# Antibody substitutions against a putative citrate lyase acyl carrier protein

The target, from *Propionibacterium acidifaciens*: MSAVNAGSQLSGDVLVEIRSSSSVSVRVISPLGDQAERLIRELVNETLTQRGIDNVRIKILDNAASEWAVRARLATAFRRWREQRAPHD

The starting Fv (each chain numbered sequentially, with H: marking heavy-chain residues, L: light-chain residues and no prefix the target's): VH: EVQLVESGGGLVQPGGSLRLSCVASGFTFSDYDMNWVRQAPGKGLEWLSYISSSGLATYYADSVKGRFTISRDNAKNSMYLQMNSLRAEDTAVYYCVRDKEVDRGGNINAPLDSWGQGTLVTVSS VL: DIVMTQSPLSLPVTPGEPASISCRSSQSIISNGNSVLDWYLQKPGQSPQLLIYLVSNRASGVPDRFSGSGSGTDFTLKISRVEAEDVGVYYCMQSTFLRTFGQGTRLEIK

This is the structural model for those sequences.
């Protein structure tokens, strides 16, 4: 399945990649280490729960993004992912 | 089955440039992150560079940052390493390597699961 | 700049006996809640192959005589009974952000 993405690797930004999967999984890579990765993972999992999404594999390639930047890129990436999957019934 | 075939190695003078290619088959190339790893003759492994499946994110080891550029063309199932300002210490076998995402309870790790045969680069006067 | 230090660098072993290889990281290698420590084997004349990932998980086709363990900054690869086919150079690798290999442990039959 094709991945969708939002954001960039620029300083203060984050690249979000989403693809469909049979289950949820999240990988976060940050130059700021495990604590930053854990916080971003918690944010992603919170967002997945709030949106009722249980069928994605997400990769987050952080470059010191703020929480609001992560949320903004996630929102865009999820919108693009849902648009790719939208059925034409 | 998964196959990764490197090419473009050869003899080059210090200060020269060389472009390595890797052609992938047996899997959906655009779903996988990719890496270059090298091994100087008789020496250990050195990770050099990473590129995300989309091509939008790259990372480099300090030893090659600013001199080497990783890229990919998903339409051609290919990855590249542009090597500029080559030095004698760049002499090595260069491996094209796939990240394999493995899931352990919702956590993904990406070990280097598939390696090509390597292509030799020799930097010598 | 996480340095991975292996010990010993050369490991002669009598066939049928156990072998143990140590890998120590210069700092924490936790990513996404796991120690991201993998082991690779390079047999003579071959490309490296994945042996163990995430400290203790055997890759497909790897015999159960290979086991990995460790936590924090100290990790160990064990071979319960060395066979002739196990000859080669063993590398640990961390993959938190930038990947780095240990310097390798050459296992040889004595």
């Amino acid at each position: 399945m094709s991945a969708v993405n939002a954001g960039s690797q620029l300083s203060g930004d984050v690249l979000v990649e989403i693809r469909s999967s049979s289950s949820v999984s999240v990988r976060v890579i940050s130059p700021l280490g495990d604590q930053a990765e854990r916080l971003i993972r918690e944010l992603v999992n919170e967002t997945l729960t709030q949106r009722g999404i249980d069928n994605v594999r997400i990769k987050i390639l952080d470059n010191a993004a703020s929480e609001w930047a992560v949320r903004a890129r996630l929102a865009t990436a999820f919108r693009r992912w849902r648009e790719q999957r939208a059925p034409h019934d | 089955e998964v196959q990764l075939v490197e090419s473009g190695g050869g003899l080059v003078q210090p200060g020269g440039s060389l472009r390595l290619s890797c052609v992938a088959s047996g899997f959906t190339f655009s779903d996988y992150d990719m890496n270059w790893v090298r091994q100087a003759p008789g020496k250990g492994l050195e990770w050099l560079s990473y590129i995300s499946s989309s091509g939008l994110a790259t990372y480099y080891a300090d030893s090659v940052k600013g001199r080497f550029t990783i890229s990919r063309d998903n339409a051609k199932n290919s990855m590249y390493l542009q090597m500029n300002s080559l030095r004698a210490e760049d002499t090595a076998v260069y491996y094209c390597v796939r990240d394999k995402e493995v899931d352990r309870g919702g956590n993904i790790n990406a070990p280097l699961d598939s390696w090509g045969q390597g292509t030799l680069v020799t930097v010598s006067s | 700049d996480i340095v991975m230090t292996q010990s010993p660098l050369s490991l002669p072993v009598t066939p049928g006996e156990p072998a143990s290889i140590s890998c120590r990281s210069s700092q924490s290698i936790i990513s996404n809640g796991n120690s991201v420590l993998d082991w690779y084997l390079q047999k003579p004349g071959q490309s490296p192959q994945l042996l163990i990932y995430l400290v203790s998980n055997r890759a497909s086709g790897v015999p159960d005589r290979f086991s990995g363990s460790g936590s924090g900054t100290d990790f160990t690869l064990k071979i319960s009974r060395v066979e002739a086919e196990d000859v080669g150079v063993y590398y640990c690798m961390q993959s938190t952000f930038l990947r780095t290999f240990g310097q390798g442990t050459r296992l040889e039959i004595k």

All structures and outcomes here are predictions from a structural model, unverified by measurement.

## Glutamine in place of H:Glu101, threonine in place of L:Phe97

This design is much less likely to bind, by the model, than the starting Fv, which remains the template (the best design so far). H:Glu101 in CDR-H3 forms salt bridges with Arg57 and Lys59, which neutral glutamine cannot do. L:Phe97 in CDR-L3 covers Ile29, Ser30 and Pro31, probably too broad a patch for threonine. The model cannot place the variant reliably, and either loss could be responsible.

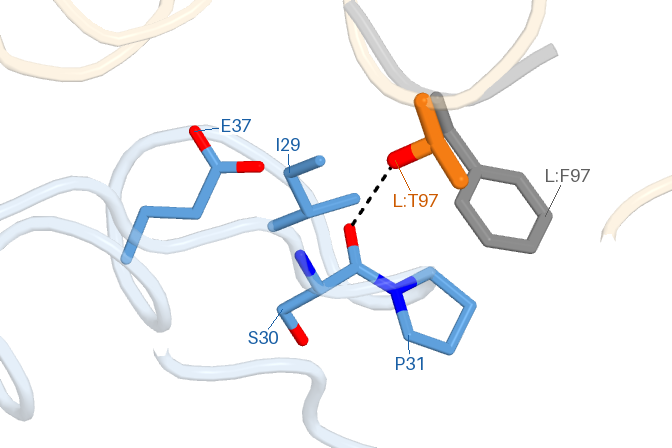
Threonine in place of L:Phe97 near Ile29, Ser30, Pro31 and Glu37, with the old side chain gray, the new one orange and target residues blue. Only one of the repeated predictions is pictured each time, with dashes for its possible hydrogen bonds; the discussion ignores those that don't recur across predictions.

## Serine in place of H:Tyr50, asparagine in place of H:Asp103

Computed binding goes down sharply, with no dependable binding orientation. The original contacts are marginal: H:Tyr50 in CDR-H2 grazes Ile29, Lys59 and Leu61, and H:Asp103 in CDR-H3 brushes Ser23 through Ser25. The ring's bulk or the acid's charge may matter more than these contacts suggest.

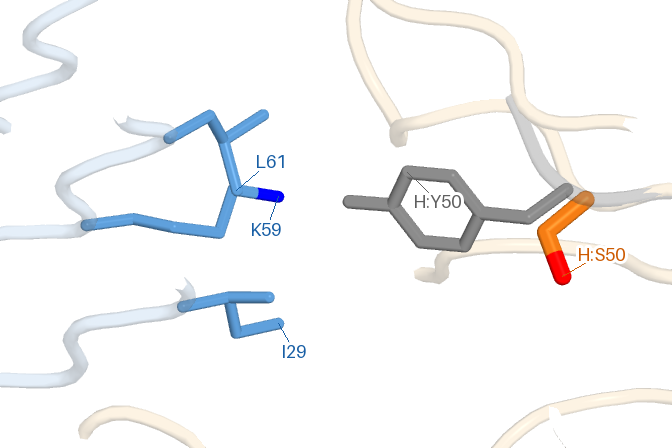
Serine in place of H:Tyr50, beside Ile29, Lys59 and Leu61.

## Tyrosine in place of H:Asn107, histidine in place of L:Phe97

The pair is predicted to be very harmful, and leaves the docking uncertain. H:Asn107 lies loosely against Val26 and Arg41, where tyrosine might be crowded. Histidine keeps a ring at L:97, but its polarity may suit Ile29 and Pro31 poorly.

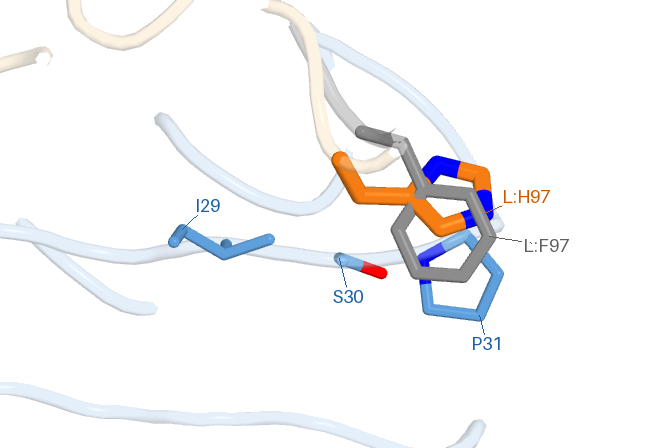
Histidine in place of L:Phe97, beside Ile29, Ser30 and Pro31.

## Arginine in place of H:Ser30, isoleucine in place of H:Leu56

This design is a poorer predicted binder. H:Arg30 in CDR-H1 only skims Arg19, as serine does, but brings a like charge near it. H:Ile56 in CDR-H2 keeps leucine's contact with Leu15 and drops Asn5. Elsewhere, H:Tyr59 leaves Ile29 and H:Ile108 leaves Ser25, apparently outweighing new light-chain backbone hydrogen bonds to Asp34.

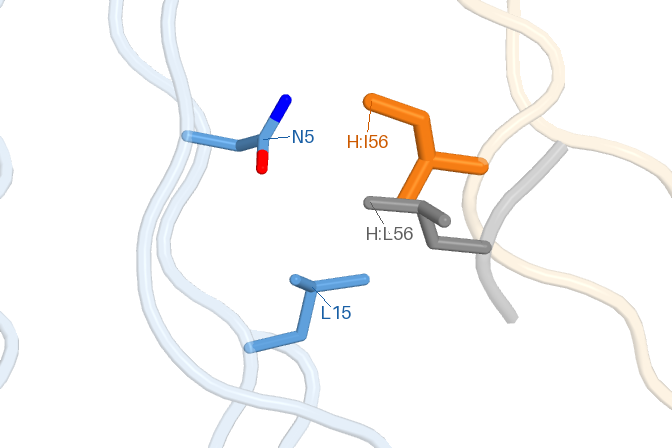
Isoleucine in place of H:Leu56, near Asn5 and Leu15.

## Asparagine in place of H:Tyr59, lysine in place of L:Ile30

These substitutions are expected to hurt badly, and no convincing complex emerges. H:Tyr59 in CDR-H2 rests on Ile29, and L:Ile30 in CDR-L1 on Asp34. Lysine could in principle pair with that aspartate, but both changes trade a packing side chain for a polar one.

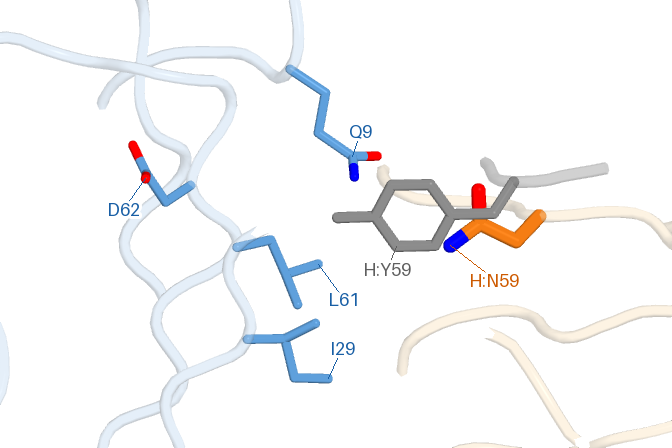
Asparagine in place of H:Tyr59, with Gln9, Ile29, Leu61 and Asp62.

## Isoleucine in place of H:Ser54, glutamate in place of H:Asp103

Computed binding goes up, and this design becomes the template. At H:54 in CDR-H2, serine's hydrogen bond to Glu17 gives way to isoleucine packing against Asn5 and Glu17, a reminder that polar residues also offer surface to cover. Glutamate, one carbon longer than aspartate, turns a glancing contact into packing on Ser25 and Arg57 and a salt bridge with Arg57. The H:Ser30 backbone also gains a hydrogen bond to Arg19. Either substitution could supply the benefit.

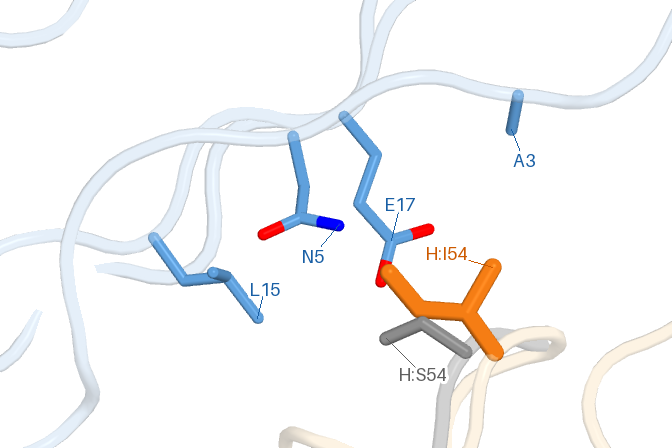
Isoleucine in place of H:Ser54, among Ala3, Asn5, Leu15 and Glu17.

## Proline in place of H:Ala57, asparagine in place of H:Tyr59

The model makes this design far less likely to bind. Proline keeps alanine's contact with Leu61 and exchanges Gln9 for Leu15, while H:Asn59 leaves Ile29 and finds no lasting partner. The antibody shifts, taking H:Tyr50 off Ile29 and Leu61, where it packs in the template. Proline may strain CDR-H2, though asparagine at H:59 now features in another large drop.

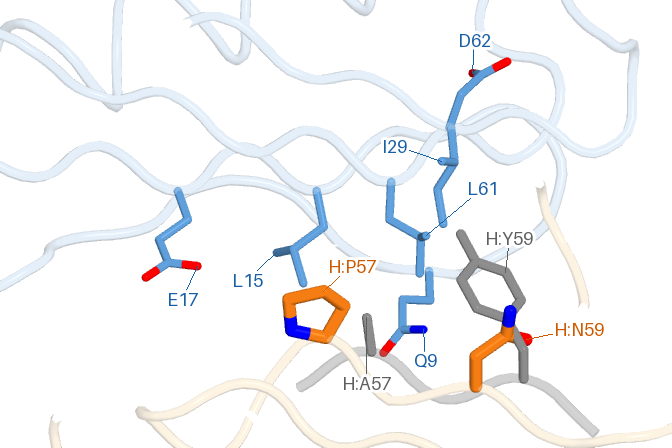
Proline in place of H:Ala57 and asparagine in place of H:Tyr59, with Gln9, Leu15, Glu17, Ile29, Leu61 and Asp62.

## Histidine in place of H:Tyr50, methionine in place of H:Ile108

A much poorer predicted binder results. Histidine loses tyrosine's packing on Ile29 and Leu61. H:Ile108 in CDR-H3 lies along Ser25, Val26, Arg27 and Arg57, with a backbone-to-backbone hydrogen bond to Val26, whereas methionine rests only on Ile29. The antibody moves and CDR-H3 finds new hydrogen bonds at Arg57 and Lys59, suggesting that the loop has slipped from its seat on the strand.

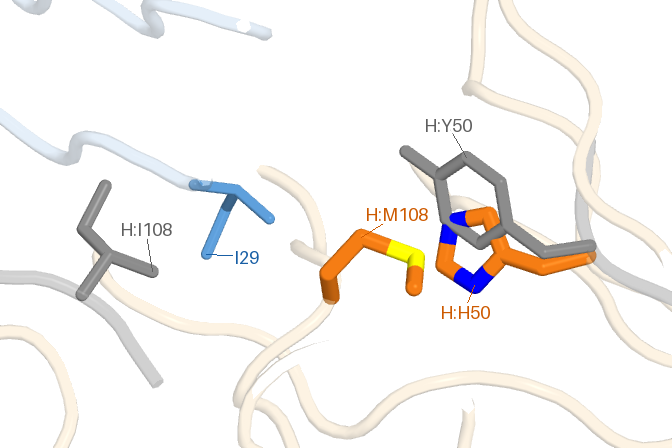
Methionine in place of H:Ile108 and histidine in place of H:Tyr50 near Ile29, with the template overlaid on the variant's pose.

## Isoleucine in place of H:Ser30, glutamine in place of L:Ser31

Computed binding falls steeply. Yet H:Ile30 keeps the backbone hydrogen bond to Arg19, and L:Gln31 in CDR-L1 keeps serine's hydrogen bond to Glu37. The contacts do not explain this result.

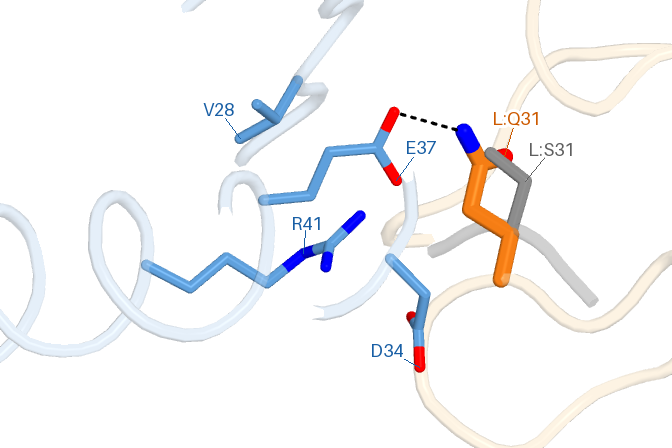
Glutamine in place of L:Ser31, with Val28, Asp34, Glu37 and Arg41.

## Threonine in place of H:Tyr50, arginine in place of H:Leu56

Together these are predicted to be harmful. H:Leu56 only grazes the target in this template, while arginine packs against Leu15 and hydrogen-bonds to the Gly7 backbone. However, H:Thr50 loses Ile29 and Leu61, H:Ala57 leaves Leu61, and H:Tyr59 leaves Ile29. Uncovering that hydrophobic patch probably costs more than arginine adds.

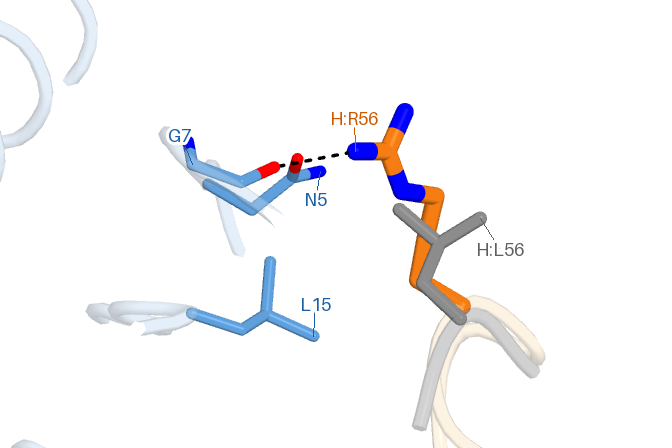
Arginine in place of H:Leu56, near Asn5, Gly7 and Leu15.

## Glycine in place of H:Asp33, asparagine in place of H:Ile54

This pair is expected to hurt greatly, and the model settles on no trustworthy complex. Glycine removes the CDR-H1 carboxylate that bridges Arg27 and Lys59. Asparagine replaces the nonpolar surface covering Asn5 and Glu17. Since polar serine is workable at H:54, the lost charge is a plausible suspect, though it is not tested alone.

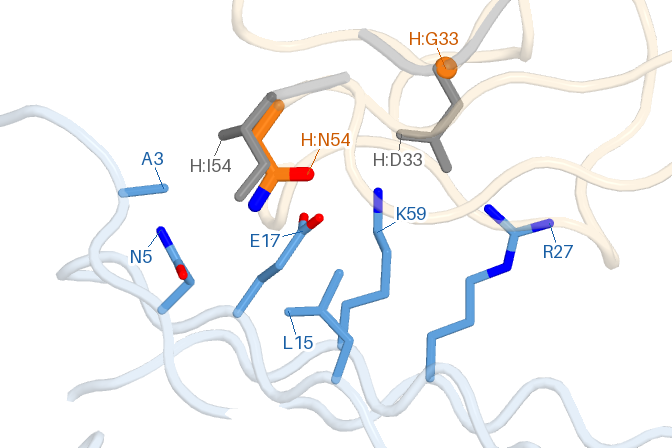
Glycine in place of H:Asp33 and asparagine in place of H:Ile54, overlaid on the template's pose near Asn5, Glu17, Arg27 and Lys59.

## Valine in place of H:Ile54, methionine in place of H:Gly106

By the model, binding becomes much less likely. The shorter valine keeps Glu17 but loses Asn5. H:Gly106 in CDR-H3 pairs its backbone with that of Val26, whereas methionine holds no steady contact. H:Glu101 also loses its salt bridge to Lys59, and H:Glu103 its packing on Ser25. This close approach to the strand may need glycine's small size or flexibility.

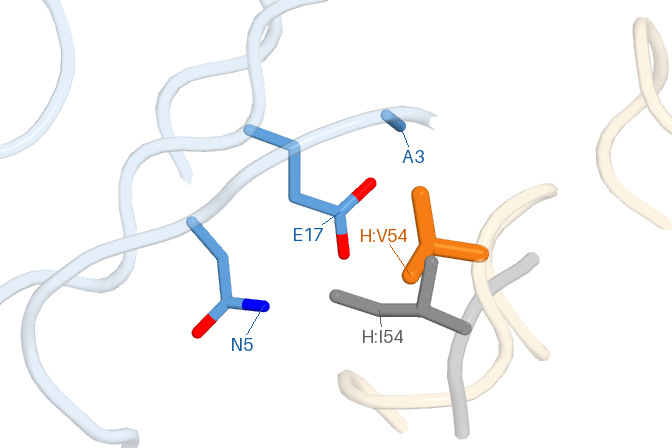
Valine in place of H:Ile54, near Ala3, Asn5 and Glu17.

## Leucine in place of H:Ala110, leucine in place of L:Ile30

This design is a better predicted binder and takes over as the template. Alanine at H:110 in CDR-H3 hardly reaches Arg27, while leucine packs against it, plausibly along its aliphatic stem. L:Leu30 remains peripheral, brushing Asp34 and now Glu37. H:Glu103 gains a hydrogen bond to Ser21, and the H:Ile108 backbone gains one to Arg27. A better-seated CDR-H3 may offset the costs: H:Tyr50 loosens from Ile29 and Leu61, and H:Asp33 loses Arg27 and nears the like-charged Glu17.

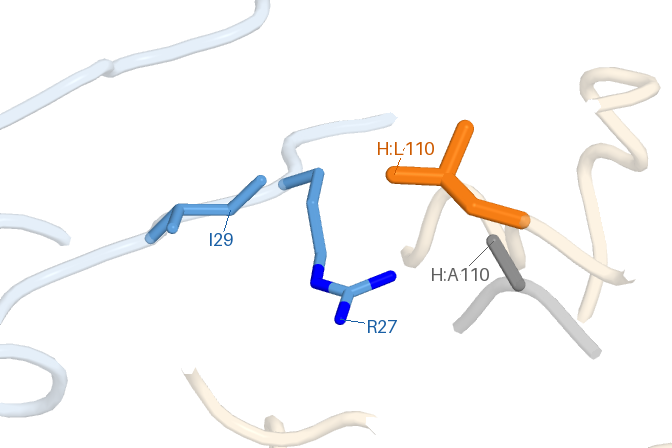
Leucine in place of H:Ala110, beside Arg27 and Ile29.

## Valine in place of H:Leu56, leucine in place of H:Tyr59

The substitutions are predicted to be helpful, and both carry into the template. Valine adds Asn5 to the Leu15 contact, and nearby H:Ile54 reaches Ala3. H:Leu59 gives up tyrosine's hydrogen bond to Gln9 and its packing on Ile29, settling against Leu61 instead. Given the asparagine designs, H:59 seems to need hydrophobic bulk, though not necessarily a ring. The gain comes despite H:Leu110 easing off Arg27 and L:Ser31 losing Glu37.

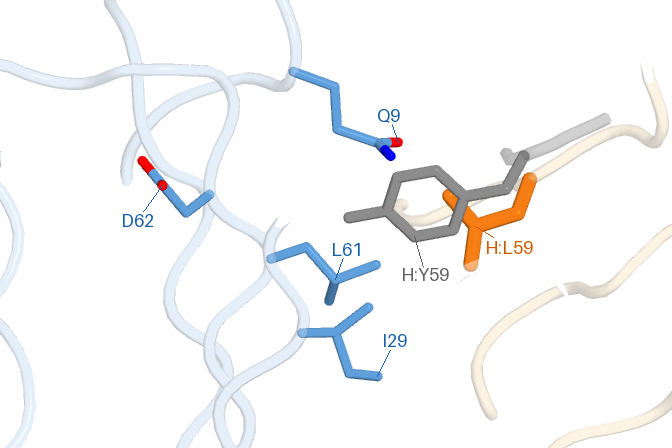
Leucine in place of H:Tyr59, with Gln9, Ile29, Leu61 and Asp62.

## Lysine in place of H:Tyr50, arginine in place of H:Glu103

Computed binding drops heavily, leaving no credible placement. H:Glu103 hydrogen-bonds to Ser21 and Ser25 and pairs with Arg57, which arginine would be expected to repel. Lysine likewise brings positive charge to where H:Tyr50 skirts Lys59 and Leu61.

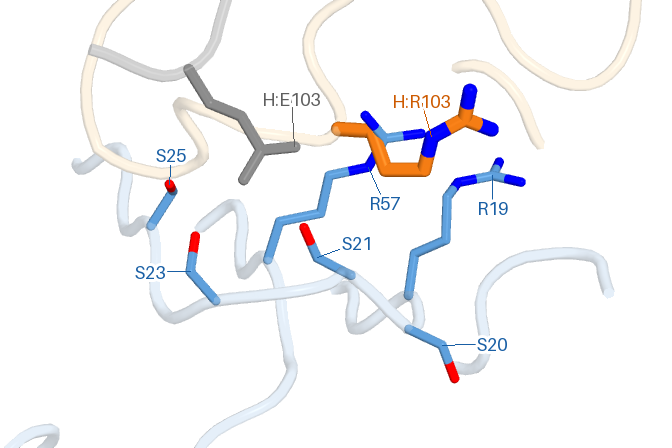
Arginine in place of H:Glu103, overlaid on the template's pose near Arg19, Ser21, Ser25 and Arg57.

## Arginine in place of H:Leu110, serine in place of L:Phe97

This design is a far poorer predicted binder. Where leucine lightly touches Arg27 and Ile29, arginine presses against Arg27, setting like charges together. Serine reduces phenylalanine's cover of Ile29, Ser30 and Pro31 to a faint touch on Ile29 and Ser30. H:Glu103 also loses its hydrogen bonds to Ser21 and Ser25. Repulsion and lost packing may both contribute.

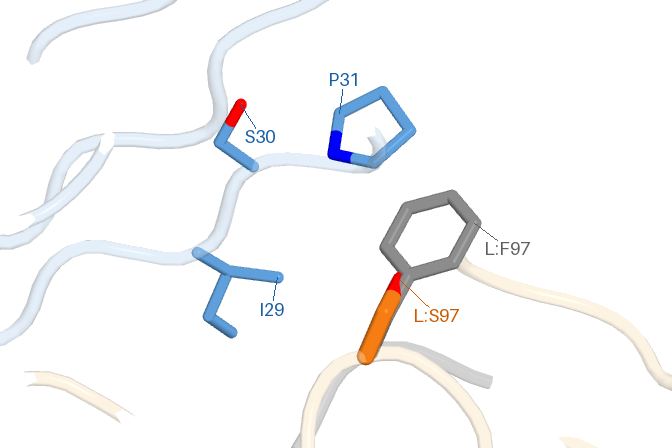
Serine in place of L:Phe97, beside Ile29, Ser30 and Pro31.

## What the predictions favor

The best design carries H:Ile54, H:Val56, H:Leu59, H:Glu103, H:Leu110 and L:Leu30. It is a far better predicted binder than the starting Fv, with a confidently modelled interface.

Its sequence: VH: EVQLVESGGGLVQPGGSLRLSCVASGFTFSDYDMNWVRQAPGKGLEWLSYISSIGVATLYADSVKGRFTISRDNAKNSMYLQMNSLRAEDTAVYYCVRDKEVERGGNINLPLDSWGQGTLVTVSS VL: DIVMTQSPLSLPVTPGEPASISCRSSQSILSNGNSVLDWYLQKPGQSPQLLIYLVSNRASGVPDRFSGSGSGTDFTLKISRVEAEDVGVYYCMQSTFLRTFGQGTRLEIK

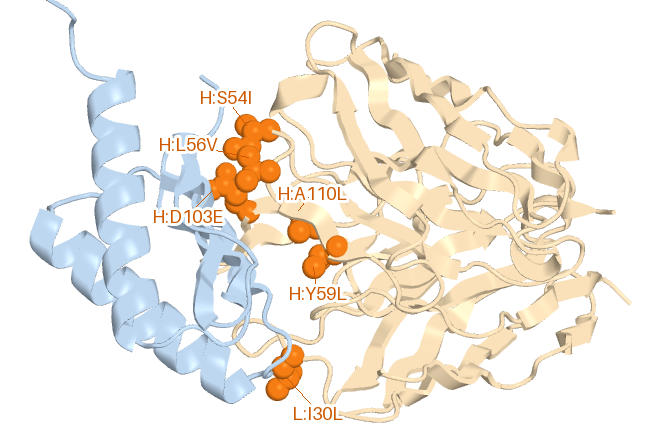
The final complex, with the target pale blue, the antibody pale orange and substituted side chains as orange spheres.

Every design changes two positions, so individual preferences are inferences. The predictions favor acids facing the target's basic strands: H:Asp31 at Arg19, H:Asp33 at Lys59, H:Glu101 at Arg57 and Lys59, and the longer glutamate at H:103 reaching Arg57. They also favor keeping H:Gly106 backbone-paired with Val26, and H:Ile108 lying along Ser25 through Arg27.

Around this core, the model prefers aliphatic side chains at H:54, H:56 and H:59 to cover Ala3, Asn5, Leu15 and Leu61, leucine at H:110 near Arg27, and phenylalanine at L:97 over Ile29 through Pro31. H:Tyr50 is worth keeping despite its light contact, since every design replacing it fares worse in the model.

The predictions argue against removing the acids, adding positive charge near Arg27, Arg57 or Lys59, enlarging H:Gly106, and putting small or polar residues at H:50, H:59 or L:97.